# Nanobody substitutions at a helix and strand surface of S-adenosylmethionine decarboxylase

Target, S-adenosylmethionine decarboxylase: MIYHKHLLVNAKVNNPINTEESGIEFLKNLVNQINMKIIKGPFASYVDAPGNRGLTAIVMIETSHIAFHIWDELDPALIQFDLYTCGQLDLDAVLKTFGSQFDIKEIDWVLFDRESGFVVEAQSS

Starting nanobody (the binder): QVQLVESGGGSVQAGGSLRLSCAASGSISSIRLLGWFRQAPGKEREGVAALDIDLGLKYYANSVKGRFTVSLDNAKNTVYLQMNSLKPEDTALYYCAASLGPAPRPRRPSYYDYWGQGTQVTVSA

Folding the sequences together gives this model.
Amino acid sequence: MIYHKHLLVNAKVNNPINTEESGIEFLKNLVNQINMKIIKGPFASYVDAPGNRGLTAIVMIETSHIAFHIWDELDPALIQFDLYTCGQLDLDAVLKTFGSQFDIKEIDWVLFDRESGFVVEAQSS
Amino acid sequence: QVQLVESGGGSVQAGGSLRLSCAASGSISSIRLLGWFRQAPGKEREGVAALDIDLGLKYYANSVKGRFTVSLDNAKNTVYLQMNSLKPEDTALYYCAASLGPAPRPRRPSYYDYWGQGTQVTVSA
């Protein structure tokens, strides 16, 4: 069965990731926790430009991709995260990994089934 | 079976604060979600806040973010809703609720099996 799942997460956290190595390690751990396979990367880049400081990290997985951005000049810091997969997605495992990594002040998420448009399968609200 | 009893409601001026309490008893070790809901006259019941005990995640309606905080005291088996900067629009009957399983929408009332009797909150201009 081919799925078309797209998870979007918006989070505000007190302990952002701010090194490229830690961003890569977070993605490796996440991919392992959700039983997926890395095909390329992870890659990470920290932008050290005033007003736009933060980390971008991305990984290609066998069933599509995961990416996130962190804006650490904000207090709490803002995380934008997306995960697309054509396989099964263990939403609890993704959310558990977030809760274990970050001191979360606020979190919102939506899981779409995108096979025939944008159908909300689950959401925080 | 789970029993939930709310307390702490009352009348307050706009800008004031109240803390609601919800004492849980019975088969409480199986609770996955604890939620706060409210219903104003002529309106549908809406999810104000929810706590996923297994994931340690807290969810809030946009209308209360930054003003309300949900918390759990495991020793007392009591969930709290701290309500600050109260507005007349927050006037409603507030309910505590519990679910034994995860929910696709943790702030939707239809996913909660156990409900308290409600406590009235009235905010005057």
């Amino acid at each position: 069965m081919i799925y078309h799942k797209h998870l979007l997460v918006n989070a505000k956290v007190n302990n952002p990731i701010n090194t490229e190595e830690s961003g890569i390690e977070f993605l490796k751990n996440l991919v392992n926790q959700i039983n997926m396979k890395i095909i390329k990367g992870p890659f990470a880049s920290y932008v050290d430009a005033p007003g736009n400081r933060g980390l971008t990290a991305i990984v290609m997985i066998e069933t599509s991709h995961i990416a996130f951005h962190i804006w650490d000049e904000l207090d709490p810091a803002l995380i934008q995260f997306d995960l697309y997969t054509c396989g099964q997605l263990d939403l609890d495992a993704v959310l558990k990994t977030f809760g274990s990594q970050f001191d979360i002040k606020e979190i919102d998420w939506v899981l779409f089934d995108r096979e025939s448009g944008f159908v909300v399968e689950a959401q925080s609200s | 079976q789970v029993q939930l009893v709310e307390s702490g409601g009352g009348s307050v001026q706009a800008g004031g604060s109240l803390r609601l309490s919800c004492a849980a008893s019975g088969s409480i070790s199986s609770i996955r979600l604890l939620g706060w809901f409210r219903q104003a006259p002529g309106k549908e019941r809406e999810g104000v806040a929810a706590l996923d005990i297994d994931l340690g995640l807290k969810y809030y309606a946009n209308s209360v973010k930054g003003r309300f905080t949900v918390s759990l005291d495991n020793a007392k088996n009591t969930v709290y809703l701290q309500m600050n900067s109260l507005k007349p629009e927050d006037t409603a009957l507030y309910y505590c609720a519990a679910s034994l399983g995860p929910a696709p929408r943790p702030r939707r009332p239809s996913y909660y099996d156990y409900w308290g009797q409600g406590t009235q909150v009235t905010v005057s201009a």

The target site comprises a helix bearing Asp92, Leu95 and Lys96, a strand including Glu106 to Trp109, and a terminal segment from Val120 to Ser125. The binder's CDR1 and CDR2 meet the helix, CDR2 and framework Lys65 meet the strand, and CDR3 follows the terminal segment. Numbering is sequential along each chain, not by an antibody scheme.

All structures and binding changes are computed, and none is confirmed by measurement. Each design is made from, and compared with, the running best, initially the starting nanobody.

## CDR3 and its neighbors

Design 1 combines L33I, P106F and R107A. Binder Leu33 has no steady target contact, while Pro106 rests on target Ser124 and Arg107 on Ser125. The design ranks far lower and is dropped. It cannot be placed reliably on the target, and no single substitution can be blamed.

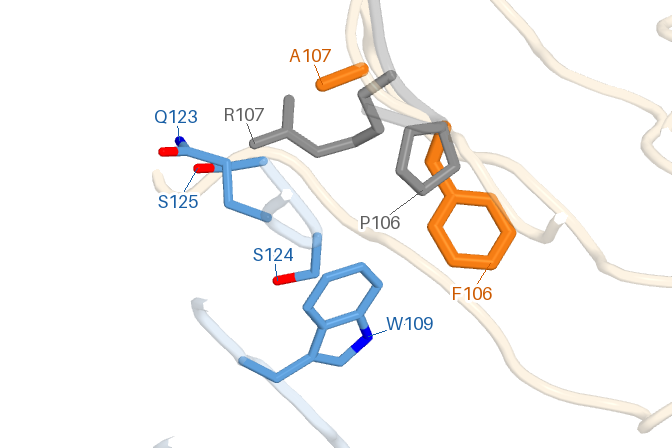
P106F and R107A overlaid on the earlier pose near target Trp109 and Gln123 to Ser125, with old side chains gray, new ones orange and target residues blue. Each close-up shows one of several predicted models, with close polar atoms joined by dashes; the text follows the consensus of the predictions, so the two can differ.

Design 2 makes P104T, where the binder's proline packs against target Ala122 and forms a backbone hydrogen bond with Gln123. The predicted effect is positive, and this becomes the running best. Threonine keeps the same contacts, so they do not explain the gain; removing the proline ring may let the backbone fit the target strand better.

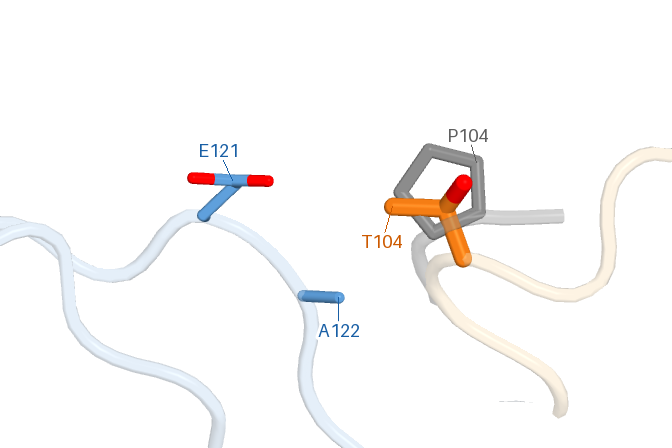
P104T beside target Glu121 and Ala122.

Design 3 carries L55D, Y59W and P106Y. Binder Leu55 lies against target Asp92, Leu95 and Lys96, and Pro106 against Trp109 and Ser124. Tyr59 packs on Ile107, Trp109 and Ser124 and hydrogen-bonds to Trp109. The design comes out far behind in the prediction, with no dependable pose. A carboxylate near Asp92 may be repelled, and the larger rings may crowd Trp109.

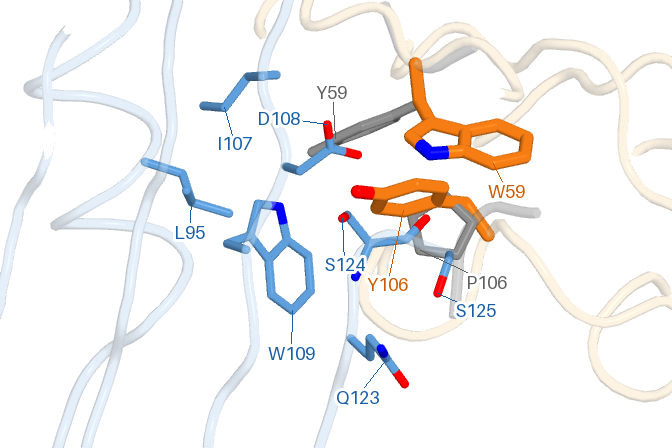
Y59W and P106Y overlaid on the earlier pose near target Ile107, Trp109 and Ser124.

Design 4 introduces Y59L, A103T and R105K. Besides Tyr59, it alters binder Ala103, which grazes target Trp109, and Arg105, which leans on Gln123. It is far inferior by the score, and its placement is uncertain. Leucine lacks the tyrosine's ring and hydroxyl, a plausible but unisolated cause.

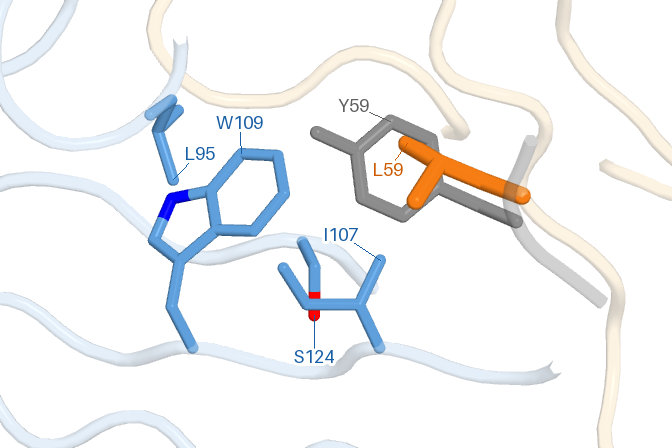
Y59L with target Leu95, Ile107, Trp109 and Ser124.

Design 5 makes R105F alone, replacing the arginine that contacts only target Gln123. It is predicted to bind more tightly and becomes the running best, retaining P104T. Phenylalanine lies along Val120, Glu121, Ala122 and Gln123. Its flat ring probably covers this strand better than a flexible, charged chain.

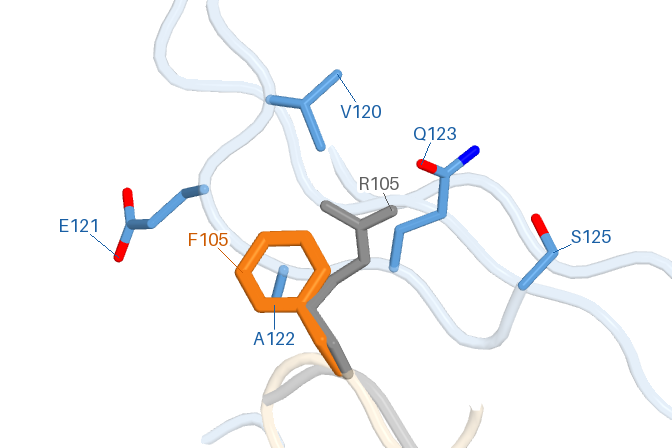
R105F beside target Val120 to Gln123.

## Contacts with the target helix

Design 6 combines L55R, L57Y and Y59F. Both binder leucines touch target Leu95, with Leu55 also reaching Asp92 and Lys96, while Tyr59 hydrogen-bonds to Trp109. The design ranks far lower and yields no trustworthy complex. Bulkier residues may fit the helix poorly, and phenylalanine cannot make the hydroxyl's bond.

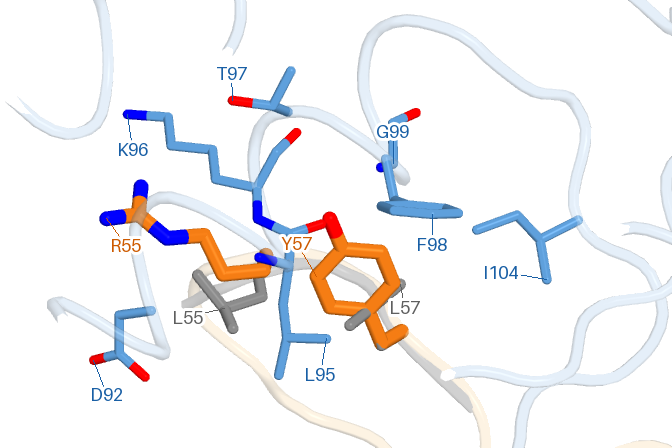
L55R and L57Y overlaid on the earlier pose near target Asp92, Leu95 and Lys96.

Design 7 makes R32A at the CDR1 arginine that forms a salt bridge with target Asp92. The predicted effect is strongly negative. No convincing pose remains, suggesting that the arginine helps anchor the binder on the helix.

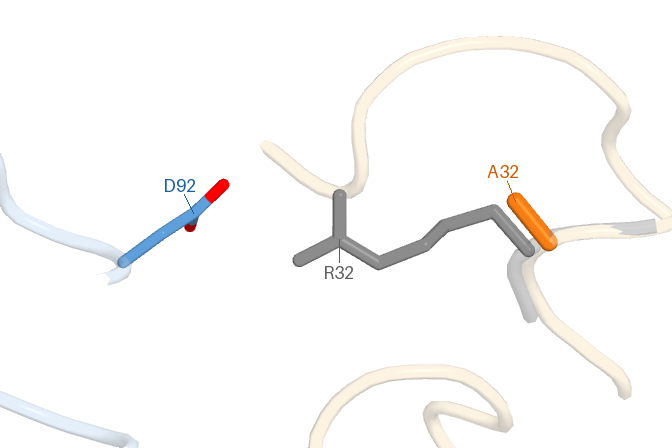
R32A with target Asp92.

## CDR2 and CDR3 together

Design 8 carries L55Q, T104L and F105Y. Binder Leu55 sits on the helix, Thr104 contacts target Ala122 and Gln123, and Phe105 covers Val120 to Gln123. The design is far inferior by the score. Yet Leu104 keeps the threonine's contacts, Gln55 still packs on Leu95 and Lys96 while hydrogen-bonding to the Asp92 backbone, and Tyr105 adds bonds to the backbone of Val120 and Glu121. The contacts do not explain the loss, although stripping water from the new polar groups may cost more than their bonds return.

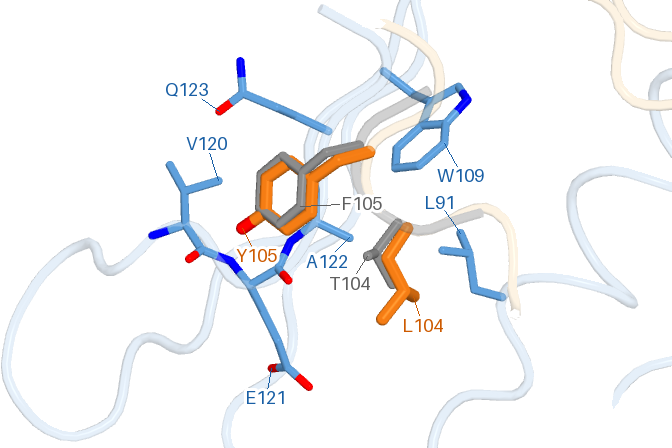
F105Y and T104L near target Trp109 and Val120 to Gln123.

Design 9 makes K58Y, where the binder's lysine only brushes target Ile107. Its rank is about the same, so the running best stays. Tyrosine is equally peripheral, probably because this position offers little target surface to cover.

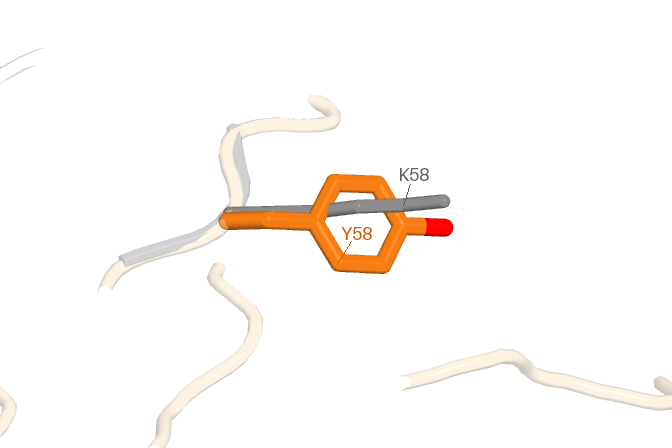
K58Y, with no target residue near enough to draw.

Design 10 combines L55I, P106I and R107L. Binder Leu55 contacts target Asp92, Leu95 and Lys96, Pro106 touches Ser124, and Arg107 touches Ser125. The design comes out ahead in the prediction, and all three substitutions enter the running best. Ile55 and Leu107 keep their predecessors' partners, while Ile106 packs on Trp109 and Ser124 and forms a backbone hydrogen bond with Gln123. Unlike proline, isoleucine has a backbone NH, which may improve pairing with the target strand, but the credit belongs to the group.

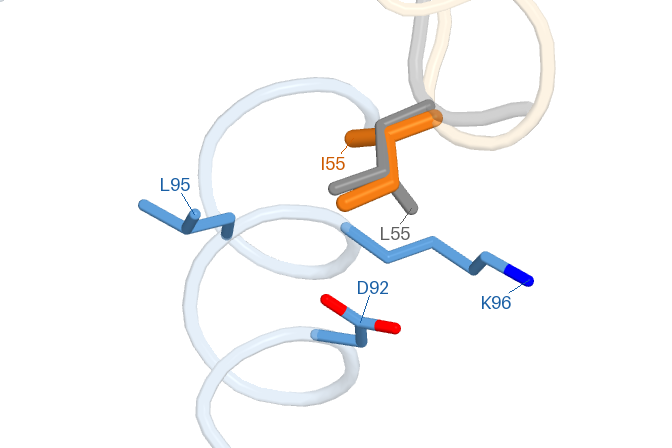
L55I beside target Asp92, Leu95 and Lys96.

## The terminal segment and the helix anchor

Design 11 makes F105T, removing the ring that spans target Val120 to Gln123. It is predicted to bind more weakly. Threonine makes only marginal contact with Gln123 and Ser125, and binder Thr104 loses its packing on Ala122, although Leu107 gains a backbone hydrogen bond with Ser124. The small side chain probably leaves too much of the strand uncovered.

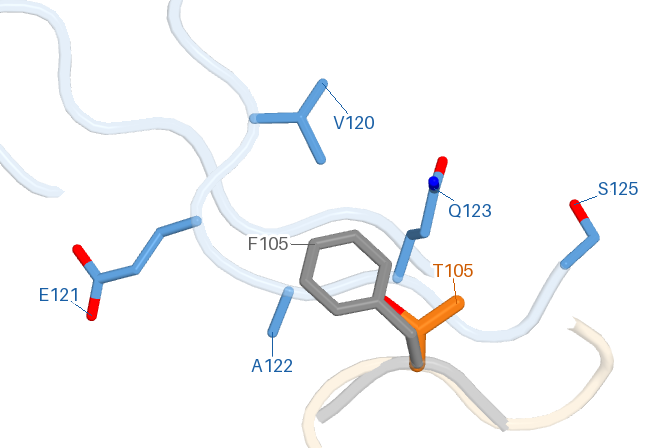
F105T with target Val120 to Gln123 and Ser125.

Design 12 makes R32K at the salt bridge to target Asp92. It ranks far lower, without a reliable binding position. Since both lysine and alanine fare badly, the site appears to need arginine's reach or its forked guanidinium group as well as a positive charge.

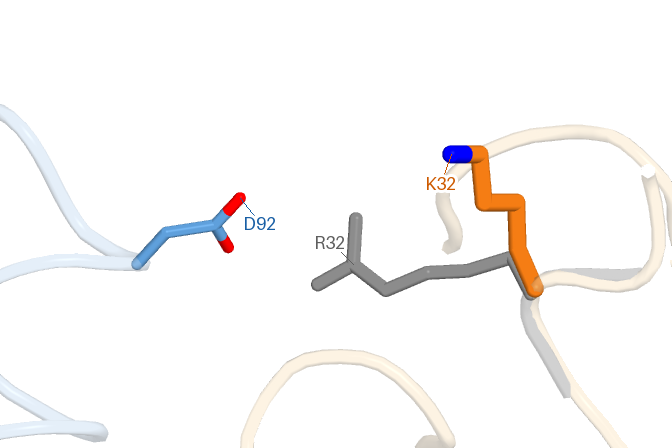
R32K overlaid on the earlier pose beside target Asp92.

Design 13 introduces L57R, Y59F and F105H. These replace the binder leucine on target Leu95, the tyrosine bonded to Trp109 and the phenylalanine along Val120 to Gln123. The predicted effect is strongly negative, and the pose is unresolved. Charge beside Leu95, the missing hydroxyl or the smaller, more polar ring could each contribute.

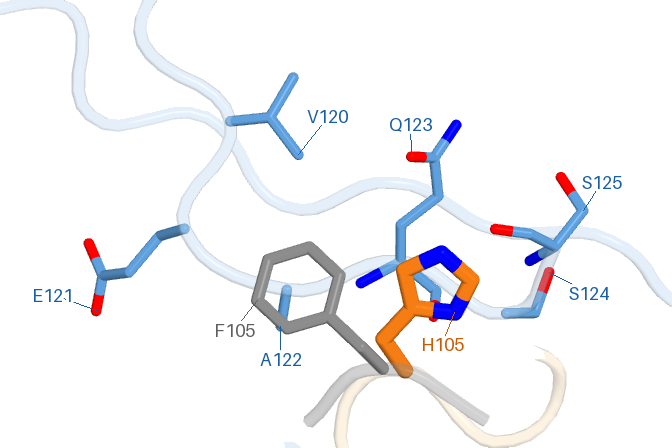
F105H overlaid on the earlier pose near target Val120 to Ser125.

Design 14 makes L107H, where the binder's leucine rests on target Ser125. It comes out far behind in the prediction and lacks a credible pose. That modest contact does not explain so large a loss. Arginine is accommodated here in earlier designs, so histidine's rigid shape is a likelier cause than polarity alone.

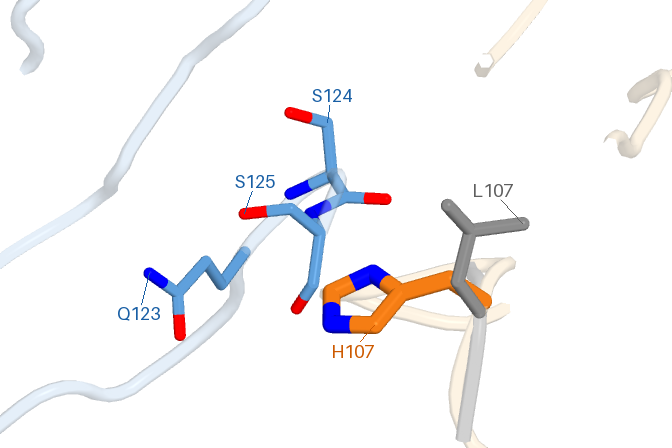
L107H overlaid on the earlier pose near target Gln123, Ser124 and Ser125.

## The CDR2 edge and the strand contacts

Design 15 carries D54P, L57R and F105Y. Binder Asp54 lightly touches target Lys96, Leu57 packs on Leu95, and Phe105 covers Val120 to Gln123. The design is far inferior by the score, with no well-defined complex. Proline may distort CDR2 and arginine may suit Leu95 poorly, but their effects are not separated from the tyrosine's.

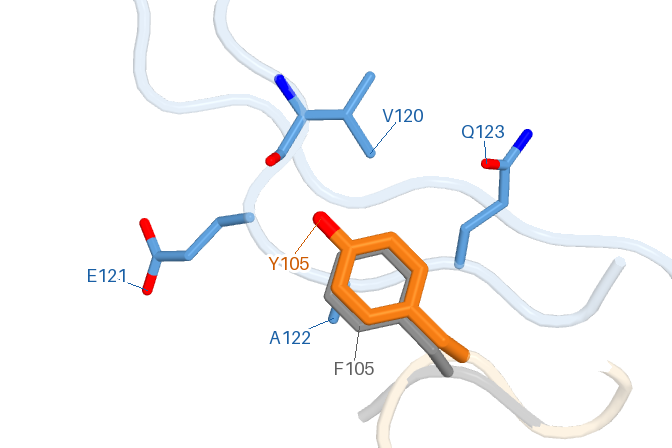
F105Y overlaid on the earlier pose near target Val120 to Gln123.

Design 16 makes K58R at the lysine that skims target Ile107. The predicted effect is neutral, and the substitution is not kept. Arginine preserves both the charge and the faint contact.

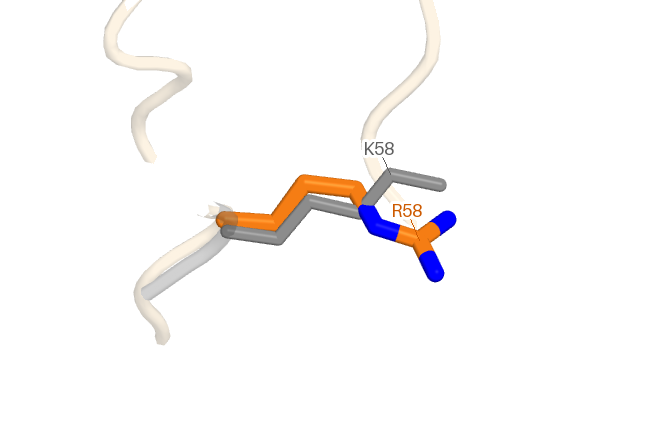
K58R, with no target residue within drawing range.

Design 17 combines I55L, F105R and L107A. Binder Ile55 sits on the helix, Phe105 along target Val120 to Gln123, and Leu107 on Ser125. The design ranks lower. Leu55 and Ala107 retain the same partners, whereas Arg105 trades the ring's broad packing for a hydrogen bond to the Val120 backbone. That trade is a likely contributor, consistent with design 5.

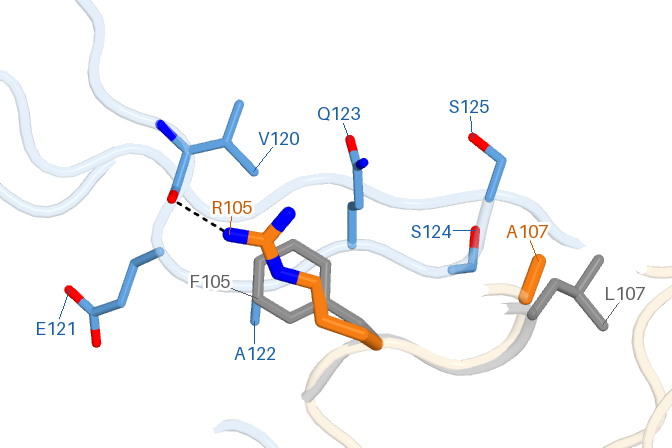
F105R and L107A beside target Val120 to Ser125.

Design 18 makes K58P, again replacing the lysine at the fringe of target Ile107. It is about level in the prediction and is not adopted. Proline, too, hardly meets Ile107, supporting the view that this side chain contributes little.

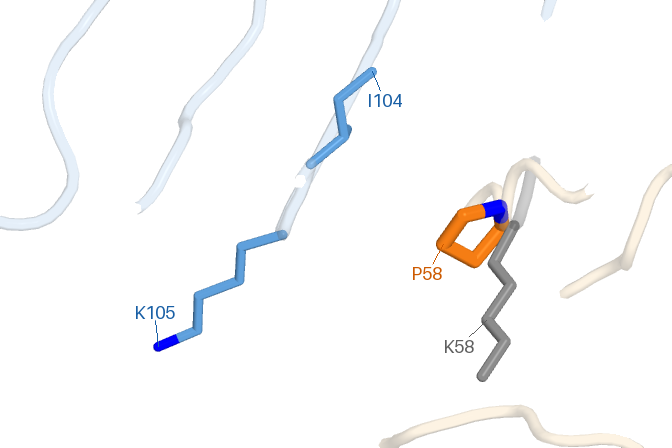
K58P near target Ile104 and Lys105.

## What the predictions favor

The overall best is design 10, carrying L55I, P104T, R105F, P106I and R107L. It ranks far higher than the starting nanobody, and its modelled interface is confident.

Final sequence: QVQLVESGGGSVQAGGSLRLSCAASGSISSIRLLGWFRQAPGKEREGVAALDIDIGLKYYANSVKGRFTVSLDNAKNTVYLQMNSLKPEDTALYYCAASLGPATFILRPSYYDYWGQGTQVTVSA

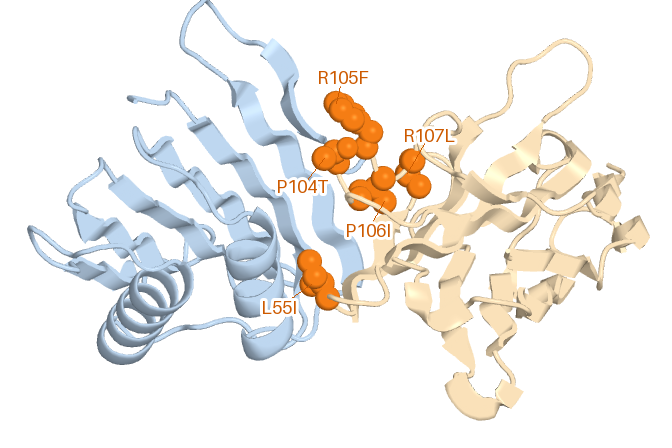
The final complex, with the target pale blue, the binder pale orange and side chains that differ from the start as orange spheres.

At the helix, the predictions favor arginine at binder position 32 opposite target Asp92, with branched aliphatic residues at 55 and 57 against Leu95. On the adjoining strand, they favor keeping Tyr59 to pack on and hydrogen-bond to Trp109. Every design altering Leu57 or Tyr59 fares much worse, though always alongside other substitutions. Binder Lys65 pairs with target Asp108 but is never varied, while position 58 accepts diverse side chains without benefit.

Along the terminal segment, the predictions favor a CDR3 that pairs its backbone with target Gln123 and supplies largely nonpolar cover: threonine at 104, phenylalanine at 105, and isoleucine and leucine at 106 and 107, the last two supported only as part of a combination.

The clearest choices to avoid are alanine or lysine at 32, threonine or arginine at 105, and histidine at 107. Evidence against polar residues at 55 and aromatic ones at 106 comes only from combined substitutions. Added hydrogen bonds do not by themselves ensure tighter predicted binding.